Student: The target is 5-hydroxyisourate hydrolase: MSSLSSHILDTSNGMPASSIEIELMSFDSKQTLAVATSDDDGRASFDTTDLCNGDYTLRFYIKPYCIKNFGSSFFPLIEIHFCVDQKRHYHVPLLLSPFSFSSYRGS

The starting antibody Fv, numbered sequentially along each chain, is: VH: QITLKESGPTLVKPTQTLTLTCSFSGFSLSDVFIRAGWIRQPPGKALEWLALIYYGGGASHTTSLKTRLTISKDTSKNQVVLTMTNMDPVDTATYYCARRDIDDDSGHTSFDIWGQGTTVTVSS VL: ELVLTQPPSVSAAPGQKVTISCSGSSSSFASLSVSWYQQLPGTAPKLLIYDNNKRPSGIPDRFSGSKSGTSATLGITGLQTGDEADYYCGTWDIKKKIGVFGGGTELTVL

A model of the two together, with the target as the first chain:
Amino acid sequence: MSSLSSHILDTSNGMPASSIEIELMSFDSKQTLAVATSDDDGRASFDTTDLCNGDYTLRFYIKPYCIKNFGSSFFPLIEIHFCVDQKRHYHVPLLLSPFSFSSYRGS
Amino acid sequence: QITLKESGPTLVKPTQTLTLTCSFSGFSLSDVFIRAGWIRQPPGKALEWLALIYYGGGASHTTSLKTRLTISKDTSKNQVVLTMTNMDPVDTATYYCARRDIDDDSGHTSFDIWGQGTTVTVSS
Amino acid sequence: ELVLTQPPSVSAAPGQKVTISCSGSSSSFASLSVSWYQQLPGTAPKLLIYDNNKRPSGIPDRFSGSKSGTSATLGITGLQTGDEADYYCGTWDIKKKIGVFGGGTELTVL
């Protein structure tokens, strides 16, 4: 079984983004498998959730953070779809700014 | 006008399963920012949080009751359902449903709108 | 598990100020947001304060909140007989994903 974590960084100021709720869902059915909230270091772990091979969605509820820290929220929410096809730890971070975001497969 | 209304039996016998329904008006459970929770209050006692359901159907439950509680929702009916197994007289309380709206500037973790509550008595 | 402790009761005369404390049993409370709820006799709770010190629309500014370390305080100025109620602090334990309420404080307006 594979494990999963995420990390949210506010690239407008180089600081972690805390208190963001993140939902892990199956890609096909959109059923919630787990929920985590980013901590003071911007980190969220889903390590208590065993991931079979398959397709998944991370949904980041970033709007409250964006309103508080950017004055508005261009994105109502952010979703990242990813595949699990090997037994390993997956790290799927979010780099967030007022009008852009990016992600990558980390370690 | 936003309202929440609890419904279900007002009397159950010990060991029976309680099922309560919360019906939402004036807003939709299909809103991705909405969460719903259940809180109870035994007569003359403090509020006790029971459960929360997230948009995608994931749930969290109070630690002491998690094996007895199930929370679910039907977004097409705009309803949230609480099921509590193996009822005991100590579970006699007023049961409230409440809304959490995380579409605020603070990463909101409070319950901003509550139903009027339904009183459940557990007695033989 | 986190416990929030409130005084069982407080009282003051109309027009006076009262404060209600909420103390967390664990240092983890220092980083959590506090909400306050008013429960008038025979009614459901109503949100007064969220995120430590913010008021929802329609709550008058004579209700205020603050938090320092593991202690939070609800302040009520210009006390009215209609403020006679039970008051609860509440929080959300982010790591355990559970809600916690204080034991409640009965406010009497003499």

Tutor: All structures and effects on binding here are computed predictions, not measurements.

Student: With H: and L: marking the antibody's heavy and light chains, and target residues unprefixed, is this binder improved by H:Arg35Phe/H:Asp103Trp/L:Lys97Val?

Tutor: It appears not; predicted binding worsens greatly. In the parent, our best design so far, H:Arg35 and H:Asp103 form salt bridges with Glu21 and Lys63, and L:Lys97 hydrogen-bonds to Val35's backbone. The hydrophobic replacements cannot reproduce these links, but the design has no reliable pose, and no single mutation can be blamed.

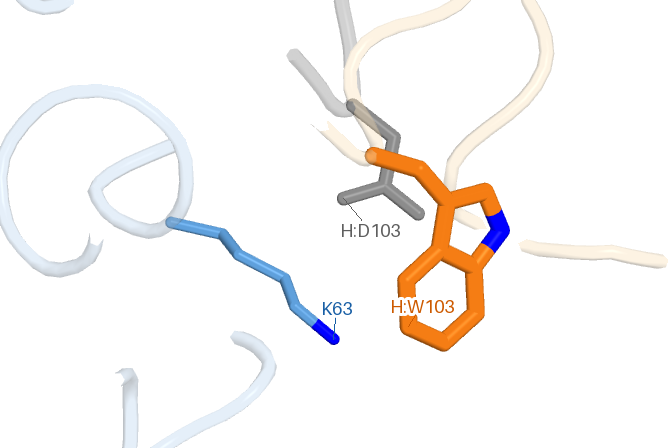
H:Asp103Trp beside Lys63, with the old side chain gray, the new one orange and the target blue. The close-ups each come from a single predicted structure, whose polar contacts are dashed; the description keeps to bonds found in a majority of the models.

Student: In the model, does H:Phe33Ile/H:Gly56Asn tighten or loosen the complex?

Tutor: It loosens the modelled complex sharply, leaving its arrangement uncertain. The parent's H:Phe33 rests against Tyr61 and Lys63, while H:Gly56's backbone hydrogen-bonds to Glu23 and Thr32. Losing the ring or crowding that close backbone approach could be responsible.

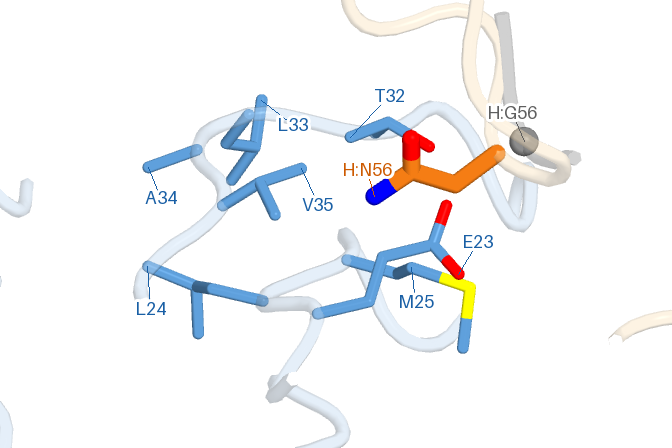
H:Gly56Asn laid onto the parent's pose, near Glu23, Met25 and Thr32.

Student: What is your verdict on H:Ser106Thr: a help, a hindrance, or neither?

Tutor: Neither, really, by prediction. Neither serine nor threonine makes steady target contact here, so the extra methyl group seems to have little to offer. The parent stays.

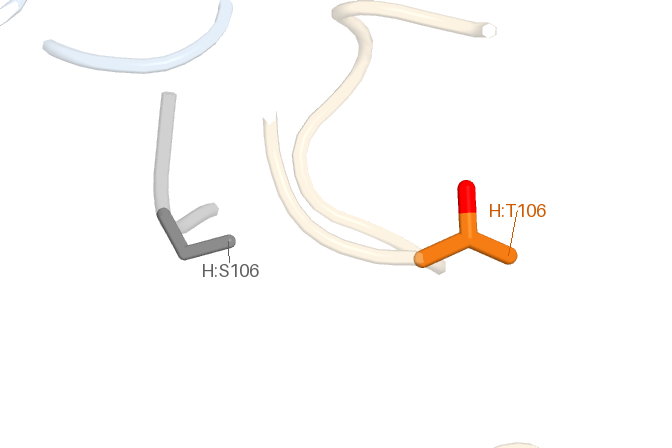
H:Ser106Thr, with the parent laid onto the new pose and no target residue close enough to draw.

Student: True or false: H:Arg35Trp makes this a weaker binder.

Tutor: True, it is predicted to be much weaker, with no dependable pose. This lone mutation removes the charge that pairs with Glu21, although tryptophan's bulk could also matter.

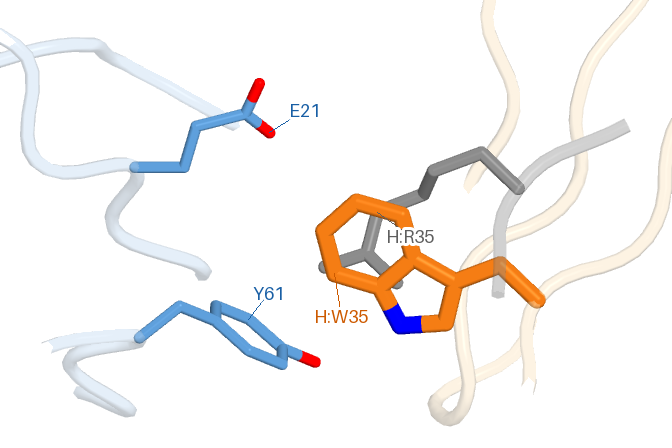
H:Arg35Trp beside Glu21 and Tyr61.

Student: Is the binder improved by H:Arg35Val?

Tutor: It appears not; predicted binding falls steeply, and the placement is again unresolved. Since a small side chain fares badly too, the lost Glu21 salt bridge is a likelier explanation than crowding.

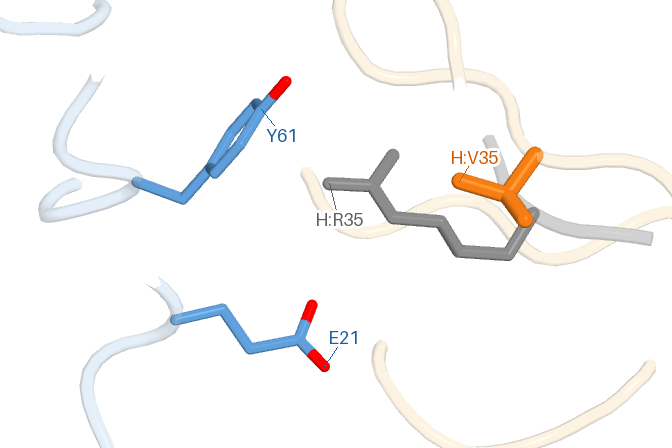
H:Arg35Val beside Glu21 and Tyr61.

Student: Does L:Lys97Phe tighten or loosen the complex?

Tutor: It loosens the modelled complex greatly. Phenylalanine cannot supply lysine's hydrogen bond to Val35's backbone, and its rigid ring may fit poorly. Without a trustworthy pose, those explanations are hard to separate.

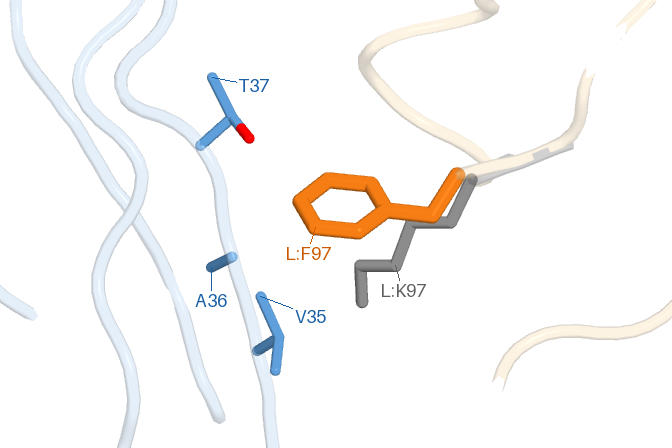
L:Lys97Phe laid onto the parent's pose, near Val35, Ala36 and Thr37.

Student: Is H:Tyr55Val/H:His108Leu/L:Lys97Leu a help, a hindrance, or neither?

Tutor: A predicted help, and this design becomes the parent. H:Tyr55 lay against Arg59, whereas valine only grazes Glu23, Arg59 and Tyr61. H:Leu108 meets Glu21, where histidine had no steady contact. L:Leu97 trades the hydrogen bond for hydrophobic contact with Val35, suggesting that phenylalanine's problem is shape. Elsewhere, H:Phe33 loses touch with Lys63, and H:Gly56 loses its bond to Glu23. The gain belongs to the three mutations as a set.

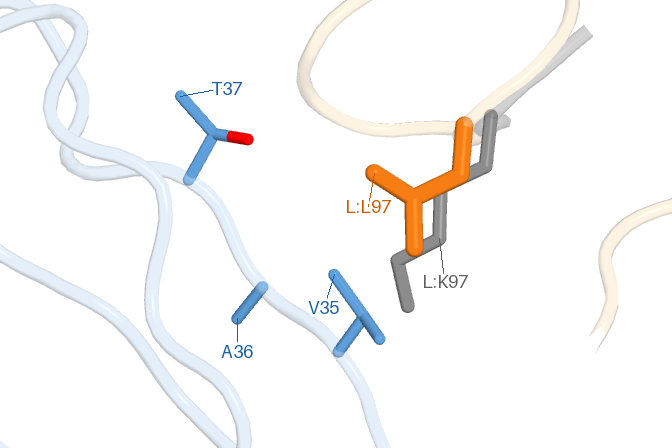
L:Lys97Leu beside Val35, Ala36 and Thr37.

Student: True or false: H:Tyr54Trp/H:Gly56Asp weakens binding.

Tutor: True, predicted binding is far weaker, and no clear pose emerges. The parent's H:Tyr54 lies against Glu21 and Val35, and H:Gly56's backbone bonds to Thr32. Tryptophan may be too large, or aspartate may crowd the loop and repel nearby Glu23.

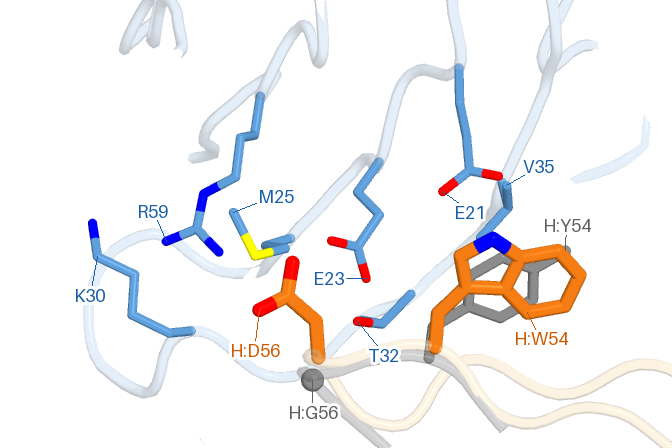
H:Tyr54Trp/H:Gly56Asp laid onto the parent's pose, near Glu21, Glu23, Thr32 and Val35.

Student: Does H:Val55Ile/H:Asp104Glu improve the binder?

Tutor: It appears not; predicted binding worsens. Isoleucine brushes Glu23, Arg59 and Tyr61 just as valine does, while H:Glu104 loses aspartate's faint contact with Pro64 and Ile67. Such small differences do not clearly explain the decline.

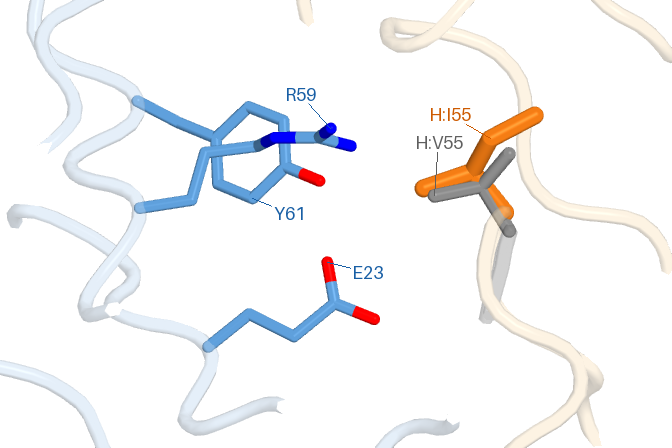
H:Val55Ile beside Glu23, Arg59 and Tyr61.

Student: Does H:Phe33Asp/L:Asp51Glu tighten or loosen the complex?

Tutor: It loosens the computed complex severely, leaving no credible pose. In the parent, H:Phe33 sits against Tyr61 and Pro76, and L:Asp51 forms a salt bridge with Lys68. Putting a carboxylate against those rings is probably costly, though the longer glutamate could also disturb the bridge.

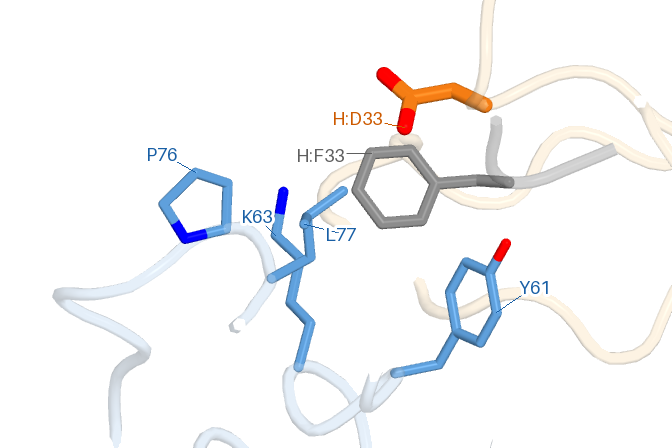
H:Phe33Asp among Tyr61, Lys63, Pro76 and Leu77.

Student: Your verdict on H:Arg35Asn/H:Gly58Tyr: help, hindrance, or neither?

Tutor: A large predicted hindrance, with the new contacts uncertain. H:Arg35 both pairs with Glu21 and leans on Tyr61, and asparagine lacks its charge and reach. H:Gly58 only skims Thr32, so whether tyrosine there adds harm is unclear.

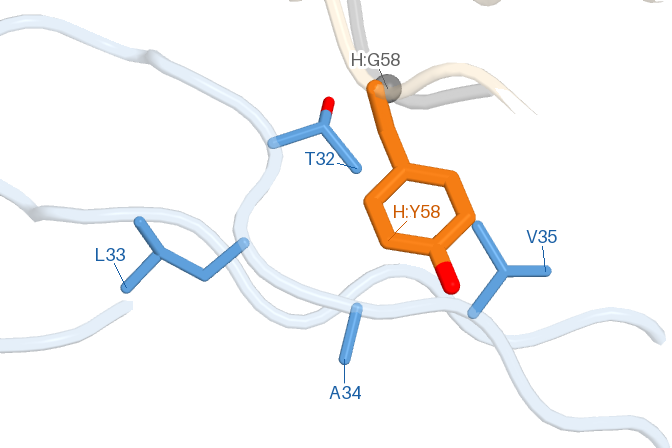
H:Gly58Tyr near Thr32, Leu33, Ala34 and Val35.

Student: True or false: H:Phe33Tyr/H:Tyr54Leu/H:Gly57Glu makes a weaker binder.

Tutor: False; predicted binding barely shifts, so the parent stays. H:Tyr33 contacts Tyr61, Lys63 and Pro64, adding hydrogen bonds to the backbones of Lys63 and Pro76. H:Glu57's backbone bonds to Thr32, which glycine only grazed, and H:Val55 settles against Glu21, Val35 and Tyr61. However, H:Leu54 keeps Val35 but loses Glu21, and H:Ile102 leaves Tyr61. Gains and losses may cancel.

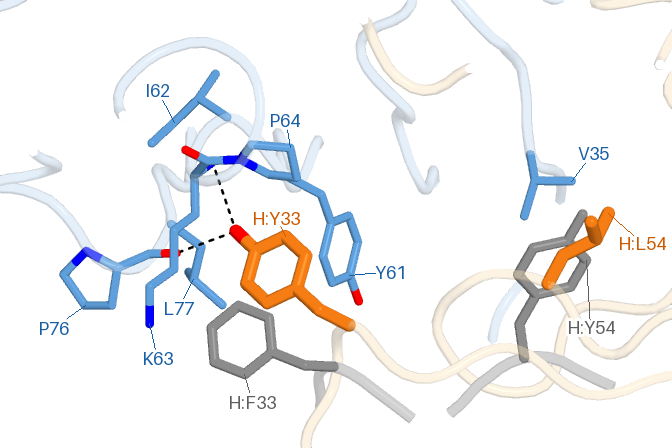
H:Phe33Tyr/H:Tyr54Leu with Val35, Tyr61, Lys63, Pro64 and Pro76.

Student: Is the binder improved by H:Asp103Lys/H:Asp104Glu?

Tutor: It appears so; predicted binding strengthens, making this the parent. H:Lys103 still lies against Lys63 but gives up the salt bridge, and H:Glu104 loses the light touch on Pro64 and Ile67. H:Phe33 regains Lys63, which may help, but the contacts do not really explain a gain from bringing two lysines together.

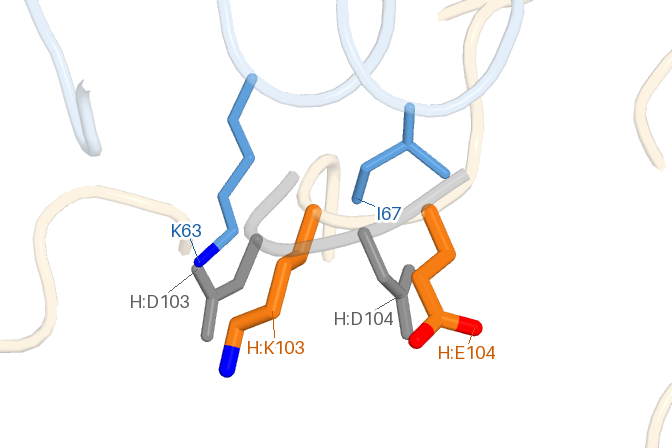
H:Asp103Lys/H:Asp104Glu near Lys63 and Ile67.

Student: Does H:Val32Gln/H:Tyr54Asn/H:Ser106Tyr tighten or loosen the complex?

Tutor: It loosens the modelled complex drastically, with no settled pose. The parent's H:Val32 touches Leu77, H:Tyr54 covers Glu21 and Val35, and H:Ser106 meets Pro64. Polar amides may suit Leu77 and Val35 poorly, and tyrosine may crowd Pro64; any of these could contribute.

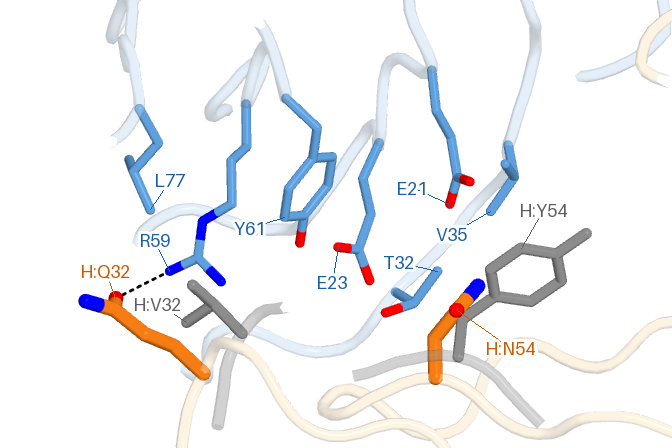
H:Val32Gln/H:Tyr54Asn with Glu21, Val35, Tyr61 and Leu77.

Student: Would you call H:Val55Pro a help, a hindrance, or neither?

Tutor: A large predicted help, and it is kept. Proline grazes Glu23, Arg59 and Tyr61 as valine did, and H:Val32 loses Leu77, so added contact does not explain it. Proline restricts the backbone and may hold this CDR-H2 loop in a shape suited to the target.

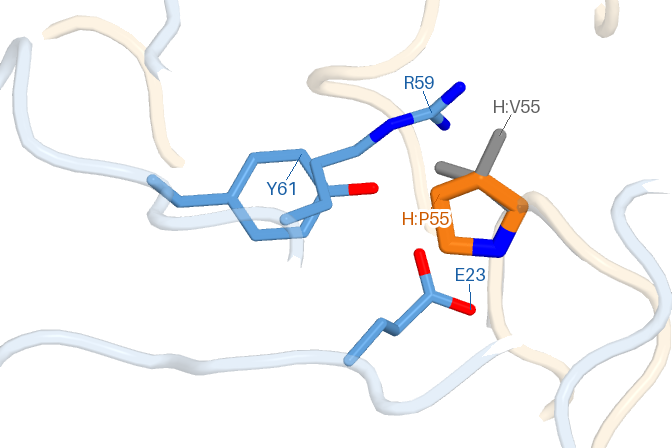
H:Val55Pro beside Glu23, Arg59 and Tyr61.

Student: Which design ranks best overall?

Tutor: The one carrying H:Tyr55Pro/H:Asp103Lys/H:Asp104Glu/H:His108Leu/L:Lys97Leu. It is predicted to bind far better than the start, with a confidently modelled interface: VH: QITLKESGPTLVKPTQTLTLTCSFSGFSLSDVFIRAGWIRQPPGKALEWLALIYPGGGASHTTSLKTRLTISKDTSKNQVVLTMTNMDPVDTATYYCARRDIKEDSGLTSFDIWGQGTTVTVSS VL: ELVLTQPPSVSAAPGQKVTISCSGSSSSFASLSVSWYQQLPGTAPKLLIYDNNKRPSGIPDRFSGSKSGTSATLGITGLQTGDEADYYCGTWDIKKLIGVFGGGTELTVL

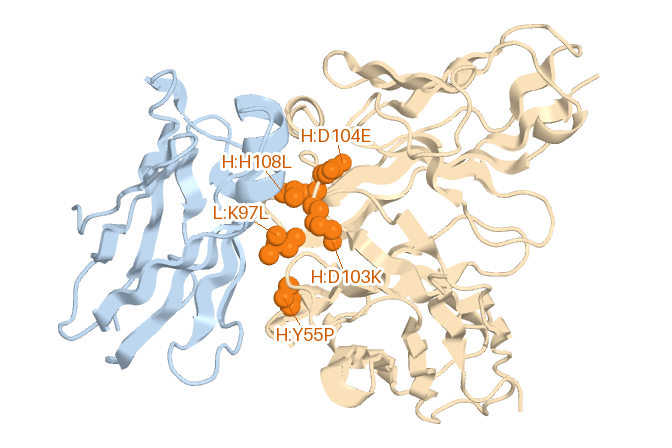
The final complex, with the target pale blue, the binder pale orange and side chains that differ from the start as orange spheres.

Student: What does this target want from a binder?

Tutor: The predictions favor arginine at H:35 to pair with Glu21, and hydrophobic side chains around Tyr61: H:Val32, H:Ile102 and an aromatic ring at H:33. Along the target's strands, they favor H:Tyr54 against Glu21 and Val35, proline at H:55, and glycine at H:56, whose backbone bonds to Glu23 and Thr32. Aliphatic L:Ile94 and L:Leu97 cover Thr37 and Val35, and small H:Ser106 meets Pro64. The salt bridge to Lys63 appears dispensable.

The clearest things to avoid are replacing H:Arg35 and putting phenylalanine at L:97. Designs with a side chain at H:56, no ring at H:33, or tryptophan or asparagine at H:54 are also predicted to bind far worse, though each carries other mutations that may share the blame.